# Nanobody design against a DUF952 domain-containing protein

The target, a DUF952 domain-containing protein from Actinomycetota: MIFHIADRDRWLRSCVEGSYTASTTGVELADEGFIHLSTPQQVPGVVERFYRGMTNLVLLHVDETRLTAPLVYEQLAGAPEPFPHLYGPLNIDAVVHIDDPFPPPTLSVRTG

The starting nanobody, numbered sequentially along its chain: QVQLVESGGGLVQAGGSLRLSCAASGRTSSIYVMGWFRQAPGKEREIVGAIEWSGGSTYYADSVRGRVTISRDYAQNTVYLQMNSLKPEDTAVYYCAAALRTYLGGTTGFVRKKYWGQGTQVTVSS

Predicted starting complex, target first:
């Protein structure tokens, strides 16, 4: 099971369009060249680094055996470890569950 | 099976308003999202907007933002597209779509199936 953090509006749009082509934080697949995904262990770090303070998010649970585009685990320059990269659209039927809202509203928040 | 029937299309003057309806029938309890799309002659079909069925939150494409409103009648299984300040470039066939979710988790896809209506013509004269 791998994961994708999605804008909620984009996910809803994609469900009726039938294909998901956003990569990250307002970046399109066409511009980035692949869709960023995360292993379960990588999700907390991705949230902290790239999604801190963002709202209106959902977490897509992706069954990688159902993906129709190539999935490549690779470490690009500046990355601390290999990440799963999807080189093509995320087919909607590969998403088997969602967390909505994400992050959950009852997180322990460190102040100050 | 879900069947979607659009109505309310027609001819309207620029600056006018029109309300489209899409009635869903059949196994409608699984509807997750309903959306409106349009296809102008010689162009690809594009999203106009969408509504999450249970929560009622909406999405609108930038090309129509501020001029359209999507609403639903949950009891009648009907979604509406209210279009105001219509322009000739809004001329298109408008389609309703529904995405159904599964209530079975795990290896089944979260979106089980998608359905389309037959479309309704909107013509905006200058």
């Amino acid at each position: 099971m791998i994961f994708h953090i999605a804008d909620r509006d984009r996910w809803l749009r994609s469900c009726v369009e039938g294909s998901y082509t956003a990569s990250t934080t307002g970046v399109e697949l066409a511009d980035e060249g692949f869709i960023h995904l995360s292993t379960p262990q990588q999700v907390p770090g991705v949230v902290e680094r790239f999604y801190r303070g963002m709202t209106n998010l959902v977490l897509l649970h992706v069954d990688e055996t159902r993906l129709t585009a190539p999935l490549v685990y690779e470490q690009l320059a500046g990355a601390p470890e290999p990440f799963p990269h999807l080189y093509g659209p995320l087919n909607i039927d590969a998403v088997v569950h969602i967390d909505d809202p994400f992050p959950p509203p009852t997180l322990s928040v460190r102040t100050g | 099976q879900v069947q979607l029937v659009e109505s309310g299309g027609g001819l309207v003057q620029a600056g006018g308003s029109l309300r489209l309806s899409c009635a869903a029938s059949g196994r409608t309890s699984s509807i997750y999202v309903m959306g409106w799309f349009r296809q102008a002659p010689g162009k690809e079909r594009e999203i106009v907007g969408a509504i999450e069925w249970s929560g009622g939150s909406t999405y609108y494409a930038d090309s129509v933002r501020g001029r359209v409103t999507i609403s639903r009648d949950y009891a009648q299984n009907t979604v509406y597209l209210q279009m105001n300040s219509l322009k000739p470039e809004d001329t298109a066939v408008y389609y309703c779509a529904a995405a159904l979710r599964t209530y079975l988790g795990g290896t089944t896809g979260f979106v089980r199936k998608k359905y389309w209506g037959q479309g309704t013509q909107v013509t905006v004269s200058s």

Every structure and binding effect described here is computed, and none is measured.

1. Lys114, in the binder's CDR3, hydrogen-bonds to the backbone of target Val16 and Glu17. Imagine a candidate differing only by K114G: how would its affinity compare? It is predicted to be lower, so the starting sequence remains the working design. Glycine only grazes Val16, and having no side chain to make those bonds probably explains the drop.

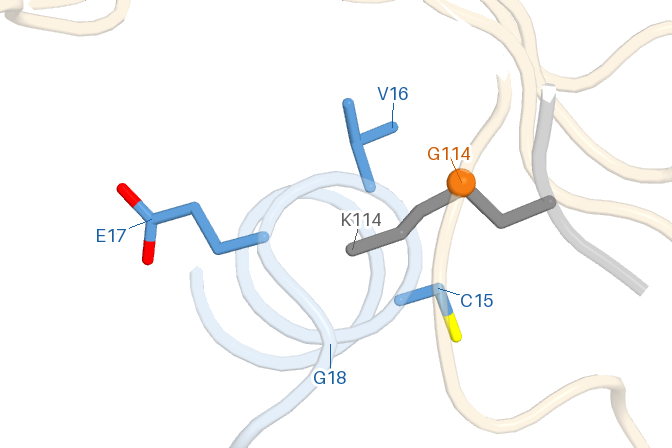
K114G near target Val16 and Glu17, with the old side chain gray, the new residue orange and target residues blue. Dashes in these pictures mark polar contacts in a single prediction; the text follows the consensus of the predictions, so the two can differ.

2. Binder Glu52, in CDR2, forms a salt bridge with target Arg8 but sits near the like-charged Asp100, while Arg112 in CDR3 has no steady contact. What verdict describes the effect of E52Y with R112F? Decline, the prediction says. Tyr52 lies against target Arg8 and Leu12, and Phe112 reaches Val16. The pose shifts, and binder Tyr32 loses target Trp11, Leu12 and Cys15, which may be the cost. Neither swap is kept.

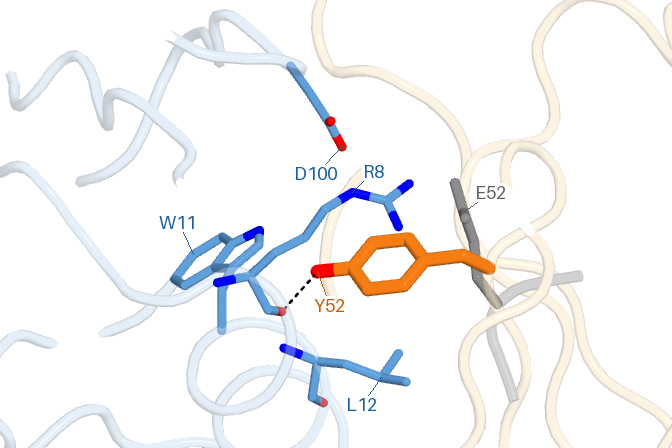
E52Y beside target Arg8, Trp11, Leu12 and Asp100.

3. Binder Val33, in CDR1, rests on target Val16. Phe110, in CDR3, nestles against target Trp11 and Val95 through Ile98. V33L with F110V: keep or toss? Toss, as predicted binding is far worse. No reliable complex emerges. Leucine may crowd Val16, or valine may leave the ring's space unfilled.

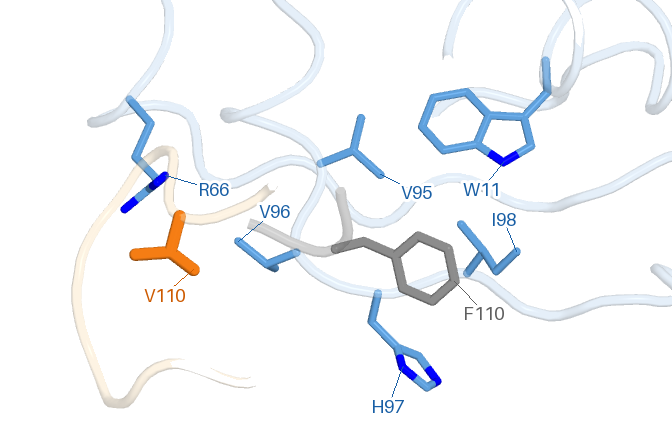
F110V laid onto the earlier pose, near target Trp11 and Val95 through Ile98.

4. Binder Val111 touches target Cys15 and Ile92. Would V111T be a gain or a loss? A predicted loss. Threonine has nearly the same shape, yet it only brushes Ile92. In this pose, a hydroxyl probably suits the nonpolar patch less well than the methyl it replaces.

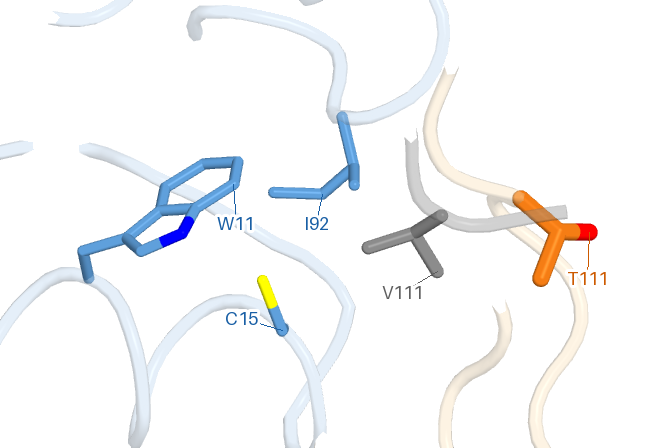
V111T near target Trp11, Cys15 and Ile92.

5. Binder Tyr59, in CDR2, leans on target Asp9 and Arg13 and hydrogen-bonds to the latter. Gly109, in CDR3, skims target Arg66, Asp93, Val95 and Val96. Will the target be held less tightly after Y59F with G109I? No, about equally in the prediction, and the working design stands. Phe59 keeps the ring contacts, while Ile109 finds no steady partner. New bonds from binder Thr108 to the backbone of target Val96 may offset those lost.

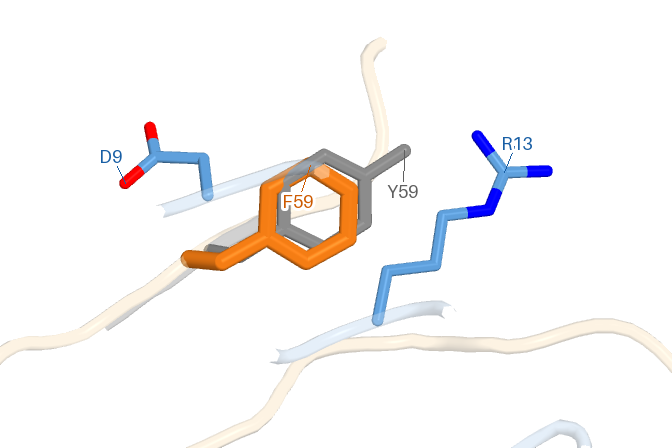
Y59F beside target Asp9 and Arg13.

6. Binder Ala97, at the base of CDR3, makes slight contact with target Val16. Does A97S compromise recognition? Yes, predicted binding weakens. Serine touches Val16 just as lightly, so the local contacts do not explain the result, although binder Tyr59 and Thr107 lose hydrogen bonds elsewhere.

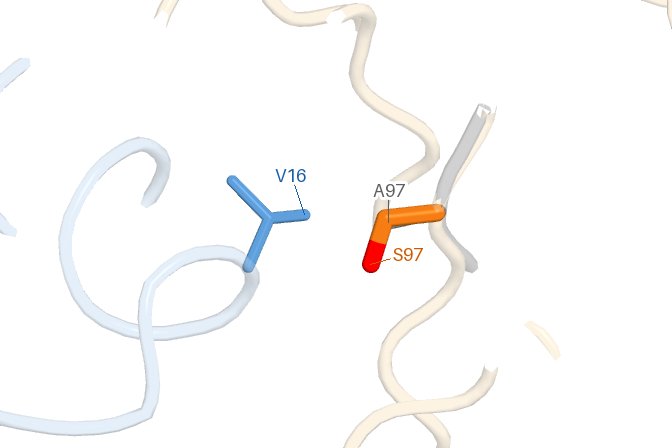
A97S near target Val16.

7. Binder Gly35, in CDR1, just reaches target Val16, and Glu52 pairs with target Arg8. Suppose a candidate carries G35I and E52L: where would its affinity stand? Far lower, by prediction, and no dependable binding arrangement is found. Isoleucine may not fit where glycine sat, and leucine gives up the salt bridge, but the two effects cannot be separated.

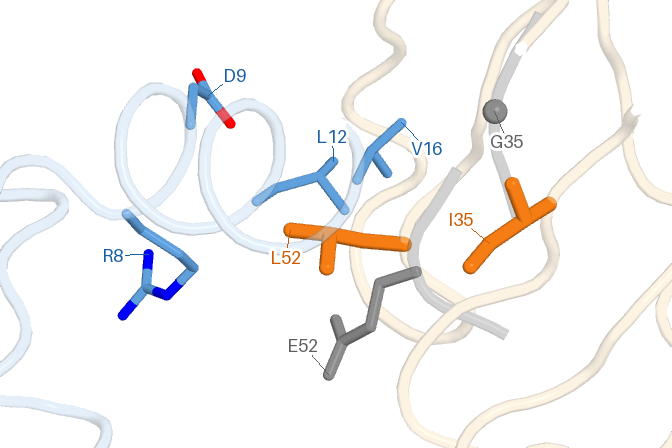
E52L and G35I with target Arg8, Asp9, Leu12 and Val16.

8. Binder Ser57, in CDR2, hydrogen-bonds to target Arg8, and the backbone of Thr107, in CDR3, bonds to target Arg66. What follows from S57W with T107Y? Weakening is predicted. Trp57 spreads over target Arg8, Leu12 and Asn56 and bonds to Asp9, while Tyr107 hardly meets Val96. Binder Glu52 loses its salt bridge and Phe110 its backbone bond to target Val95, so the added bulk may displace as much as it adds.

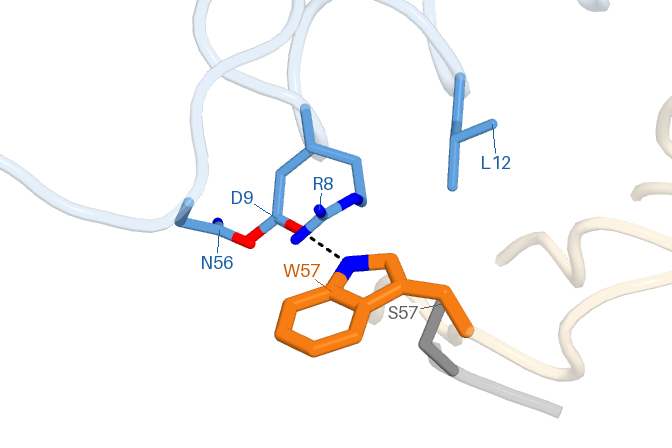
S57W among target Arg8, Asp9, Leu12 and Asn56.

9. Binder Ala99, in CDR3, sits against target Cys15, and Thr107 has its backbone bond to target Arg66. Is A99Y with T107M one to keep or toss? Toss, because modelled binding falls sharply. The candidate cannot be placed with confidence. A tyrosine ring may be too large so close to the target's helix, though the methionine could also contribute.

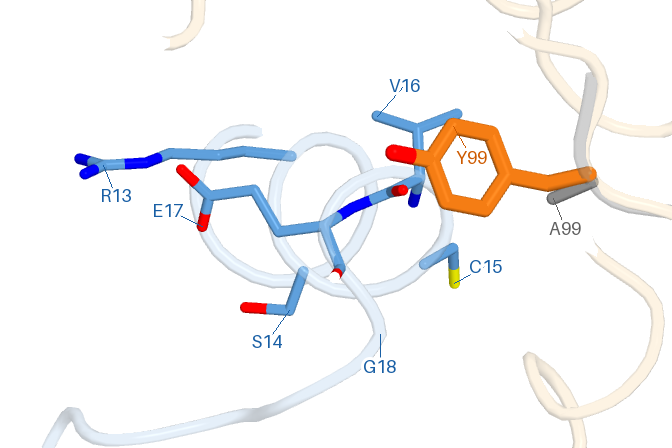
A99Y laid onto the earlier pose, beside target Arg13 through Gly18.

10. Binder Gly35 lies at the edge of target Val16, and Phe110 covers target Trp11 and the nearby strand. Is G35D with F110L a gain or a loss? A large loss is predicted, with no trustworthy structure to inspect. Burying a charge near Val16 would be costly, and leucine lacks phenylalanine's broad, flat face. Either could be responsible.

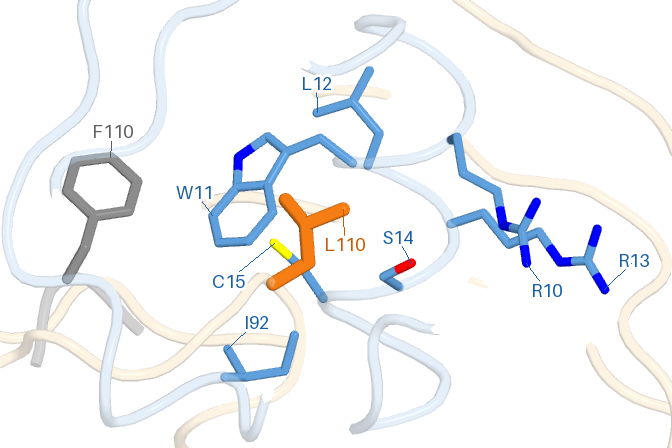
F110L laid onto the earlier pose, near target Trp11, Leu12, Cys15 and Ile92.

11. Binder Thr108 and Gly109 both lightly touch target Arg66 and Val96. Does the grip loosen with T108A and G109A? Yes, greatly, in the model, which settles on no convincing pose. Such faint contacts do not account for so large an effect. The pair may instead change the shape that CDR3 can adopt.

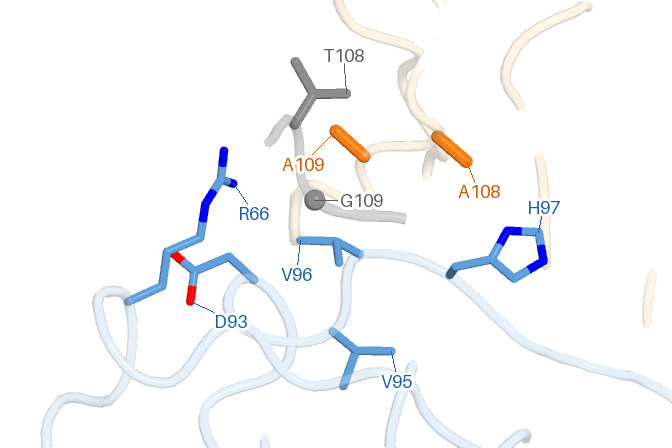
G109A and T108A near target Arg66, Asp93, Val95 and Val96.

12. Binder Tyr32, in CDR1, hydrogen-bonds to target Trp11 and touches Leu12 and Cys15, while Phe110 meets Trp11 and the strand. Is recognition compromised by Y32P with F110M? Yes, severely, according to the prediction, and the binder's placement becomes uncertain. Two aromatic contacts disappear together and proline restricts the backbone, so the blame cannot be assigned to one swap.

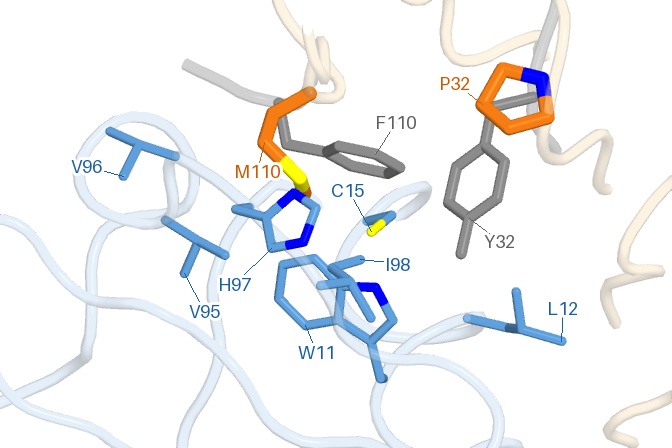
F110M and Y32P with target Trp11, Leu12, Cys15 and Val95 through Ile98.

13. Binder Thr107 bonds through its backbone to target Arg66, and Gly109 passes close to target Arg66 and Asp93. Picture a candidate with T107S and G109D: how does its affinity compare? Predicted affinity is lower. Ser107 has no lasting contact, and Asp109 only grazes Arg66, without forming a salt bridge. Binder Phe110 loses its backbone bond to target Val95 and Val111 leaves target Cys15, suggesting that the loop sits less well.

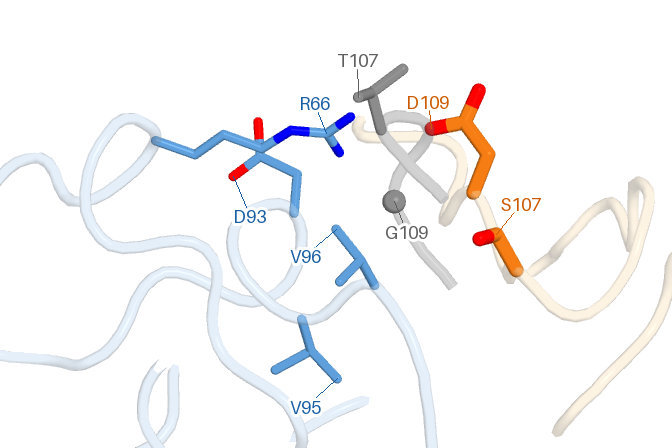
G109D and T107S near target Arg66, Asp93, Val95 and Val96.

14. Binder Thr107 meets target Arg66, and Lys114 bonds to the backbone of target Val16 and Glu17. What verdict sums up the effect of T107S with K114N? None, or close to it, in the prediction, so the working design is unchanged. Ser107 again lacks a partner, but Asn114 bonds to the backbone of target Cys15 and Val16. Hydrogen bonding therefore seems to matter more at position 114 than positive charge.

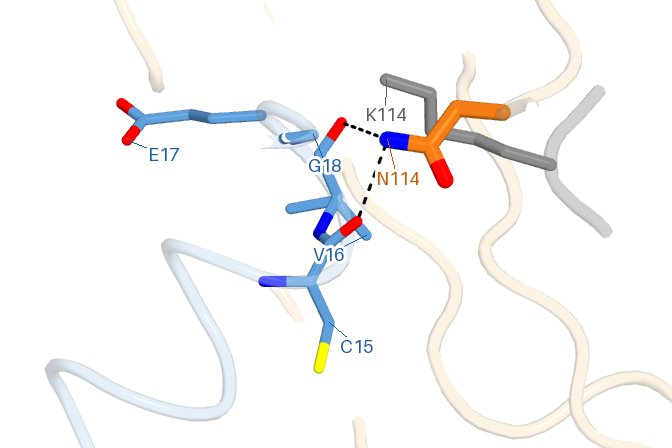
K114N beside target Cys15, Val16, Glu17 and Gly18.

15. Binder Gly106, in CDR3, makes only glancing contact with target Val96. Should G106T be kept or tossed? Tossed, since computed binding worsens. Thr106 just reaches target His97, and binder Thr107 and Phe110 lose their backbone bonds to the target. Threonine may limit a bend that glycine allows, though the contacts alone do not settle this.

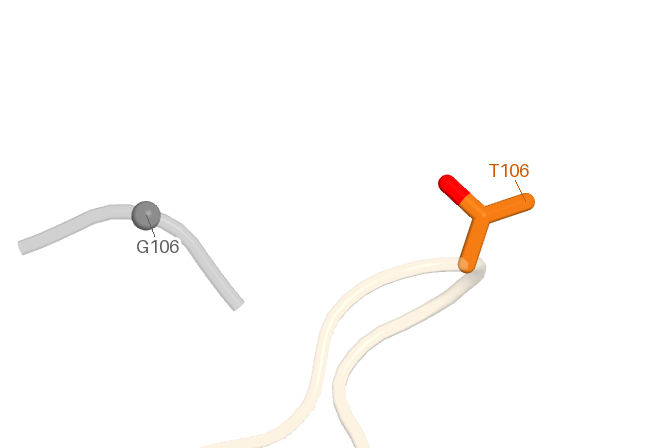
G106T, with the old binder laid onto the new pose and no target residue close enough to draw.

16. Binder Glu52 pairs with target Arg8, touches Leu12 and lies near Asp100. Would E52Y by itself be a gain or a loss? A predicted gain, and this candidate becomes the working design. Tyr52 lies against target Arg8, Trp11 and Leu12 and hydrogen-bonds to the backbone of Arg8 and Leu12. Binder Ala50 also gains contact with target Leu12 and Val16. Wider packing and relief from charge repulsion probably outweigh the lost salt bridge. The second candidate's decline thus appears to depend on R112F.

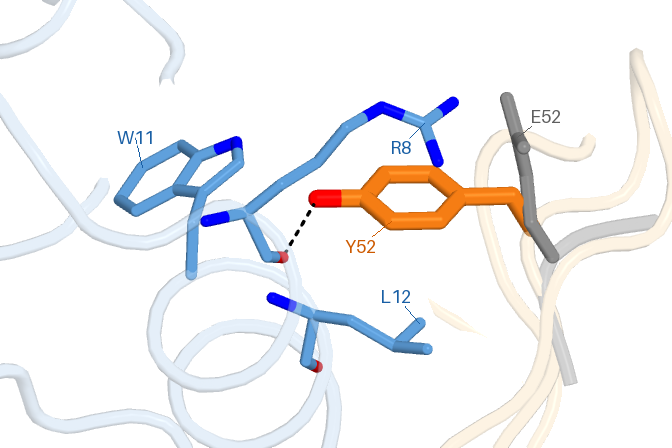
E52Y beside target Arg8, Trp11 and Leu12.

17. In the new working design, binder Arg112 forms a salt bridge with target Asp93, and Lys114 bonds to the backbone of target Val16 and Glu17. Will binding be less tight after R112W with K114R? No, it is predicted to be tighter, and both swaps carry forward. Trp112 settles among target Trp11, Cys15, Ile92, Asp93 and Ile98 and bonds to the backbone of Ile92 and Val95. Arg114 keeps a backbone bond to target Glu17. Binder Phe110 leaves target Trp11 and pairs its backbone with Val96. Tryptophan offers both a large ring and a hydrogen-bond donor, which plausibly suits this pocket, but neither swap is tested alone.

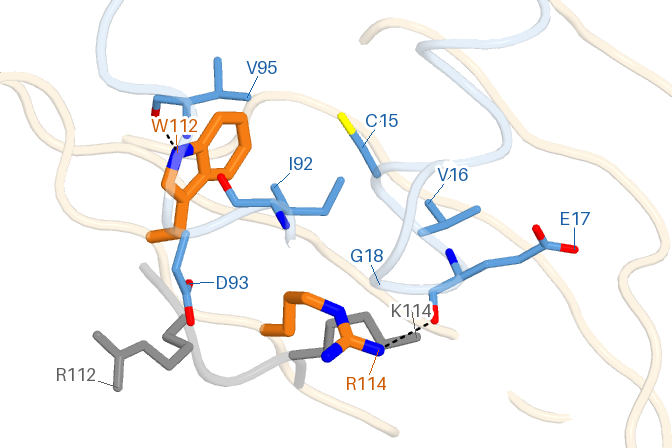
R112W and K114R near target Val16, Glu17, Ile92, Asp93 and Val95, with the old binder laid onto the new pose.

18. Binder Ala99 touches target Cys15, while Val111 now has no steady contact. Does A99V with V111R impair recognition? No, predicted recognition improves, and both swaps join the working design. Val99 rests on target Val16, and the binder's framework Ile47 gains contact with target Val16 and Glu17. Arg111 sits near the like-charged target Arg66, which offers no obvious benefit. Closer packing around Val16 is the likelier explanation, although the swaps are not separated.

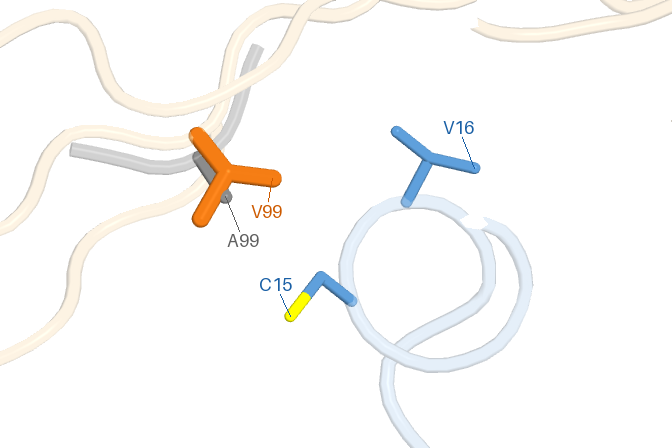
A99V beside target Cys15 and Val16.

The best design overall carries E52Y, A99V, V111R, R112W and K114R. It is predicted to bind far better than the starting nanobody, with a confidently modelled interface.

Its sequence: QVQLVESGGGLVQAGGSLRLSCAASGRTSSIYVMGWFRQAPGKEREIVGAIYWSGGSTYYADSVRGRVTISRDYAQNTVYLQMNSLKPEDTAVYYCAAVLRTYLGGTTGFRWKRYWGQGTQVTVSS

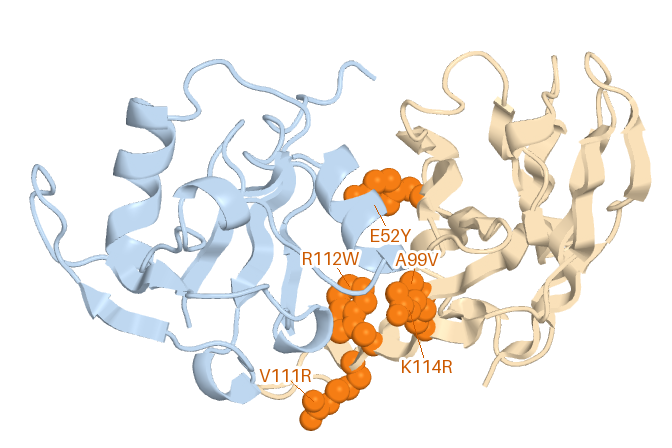
The final complex, with the target pale blue, the binder pale orange and side chains that differ from the start as orange spheres.

The predictions favor a binder that covers two neighboring parts of this target. On the helix from Arg8 to Glu17, they favor aromatic rings at binder positions 32, 52 and 59, with Tyr52 providing both packing and hydrogen bonds. Target Val16 is best surrounded by nonpolar side chains: binder Val33, Phe37, Ile47, Ala50 and Val99. At the helix's end, binder position 114 appears to need a side chain that can hydrogen-bond to the target's backbone, as lysine, asparagine and arginine do.

On the other part, the predictions favor binder Trp112 between target Trp11, Ile92, Val95 and Ile98, with Phe110 along the strand from Val96 to Ile98. Large rings and backbone hydrogen bonds serve here, and neither of the salt bridges to target Arg8 and Asp93 survives in the best design.

Swaps to avoid include glycine at binder position 114, serine at 97 and threonine at 106, along with threonine at 111 while that position faces target Cys15 and Ile92. Every candidate that replaces binder Phe110 or Gly35 is predicted to bind far worse, as are those with A99Y or the paired alanines at 108 and 109. These all involve double swaps, so they call for caution without establishing the effect of any one residue.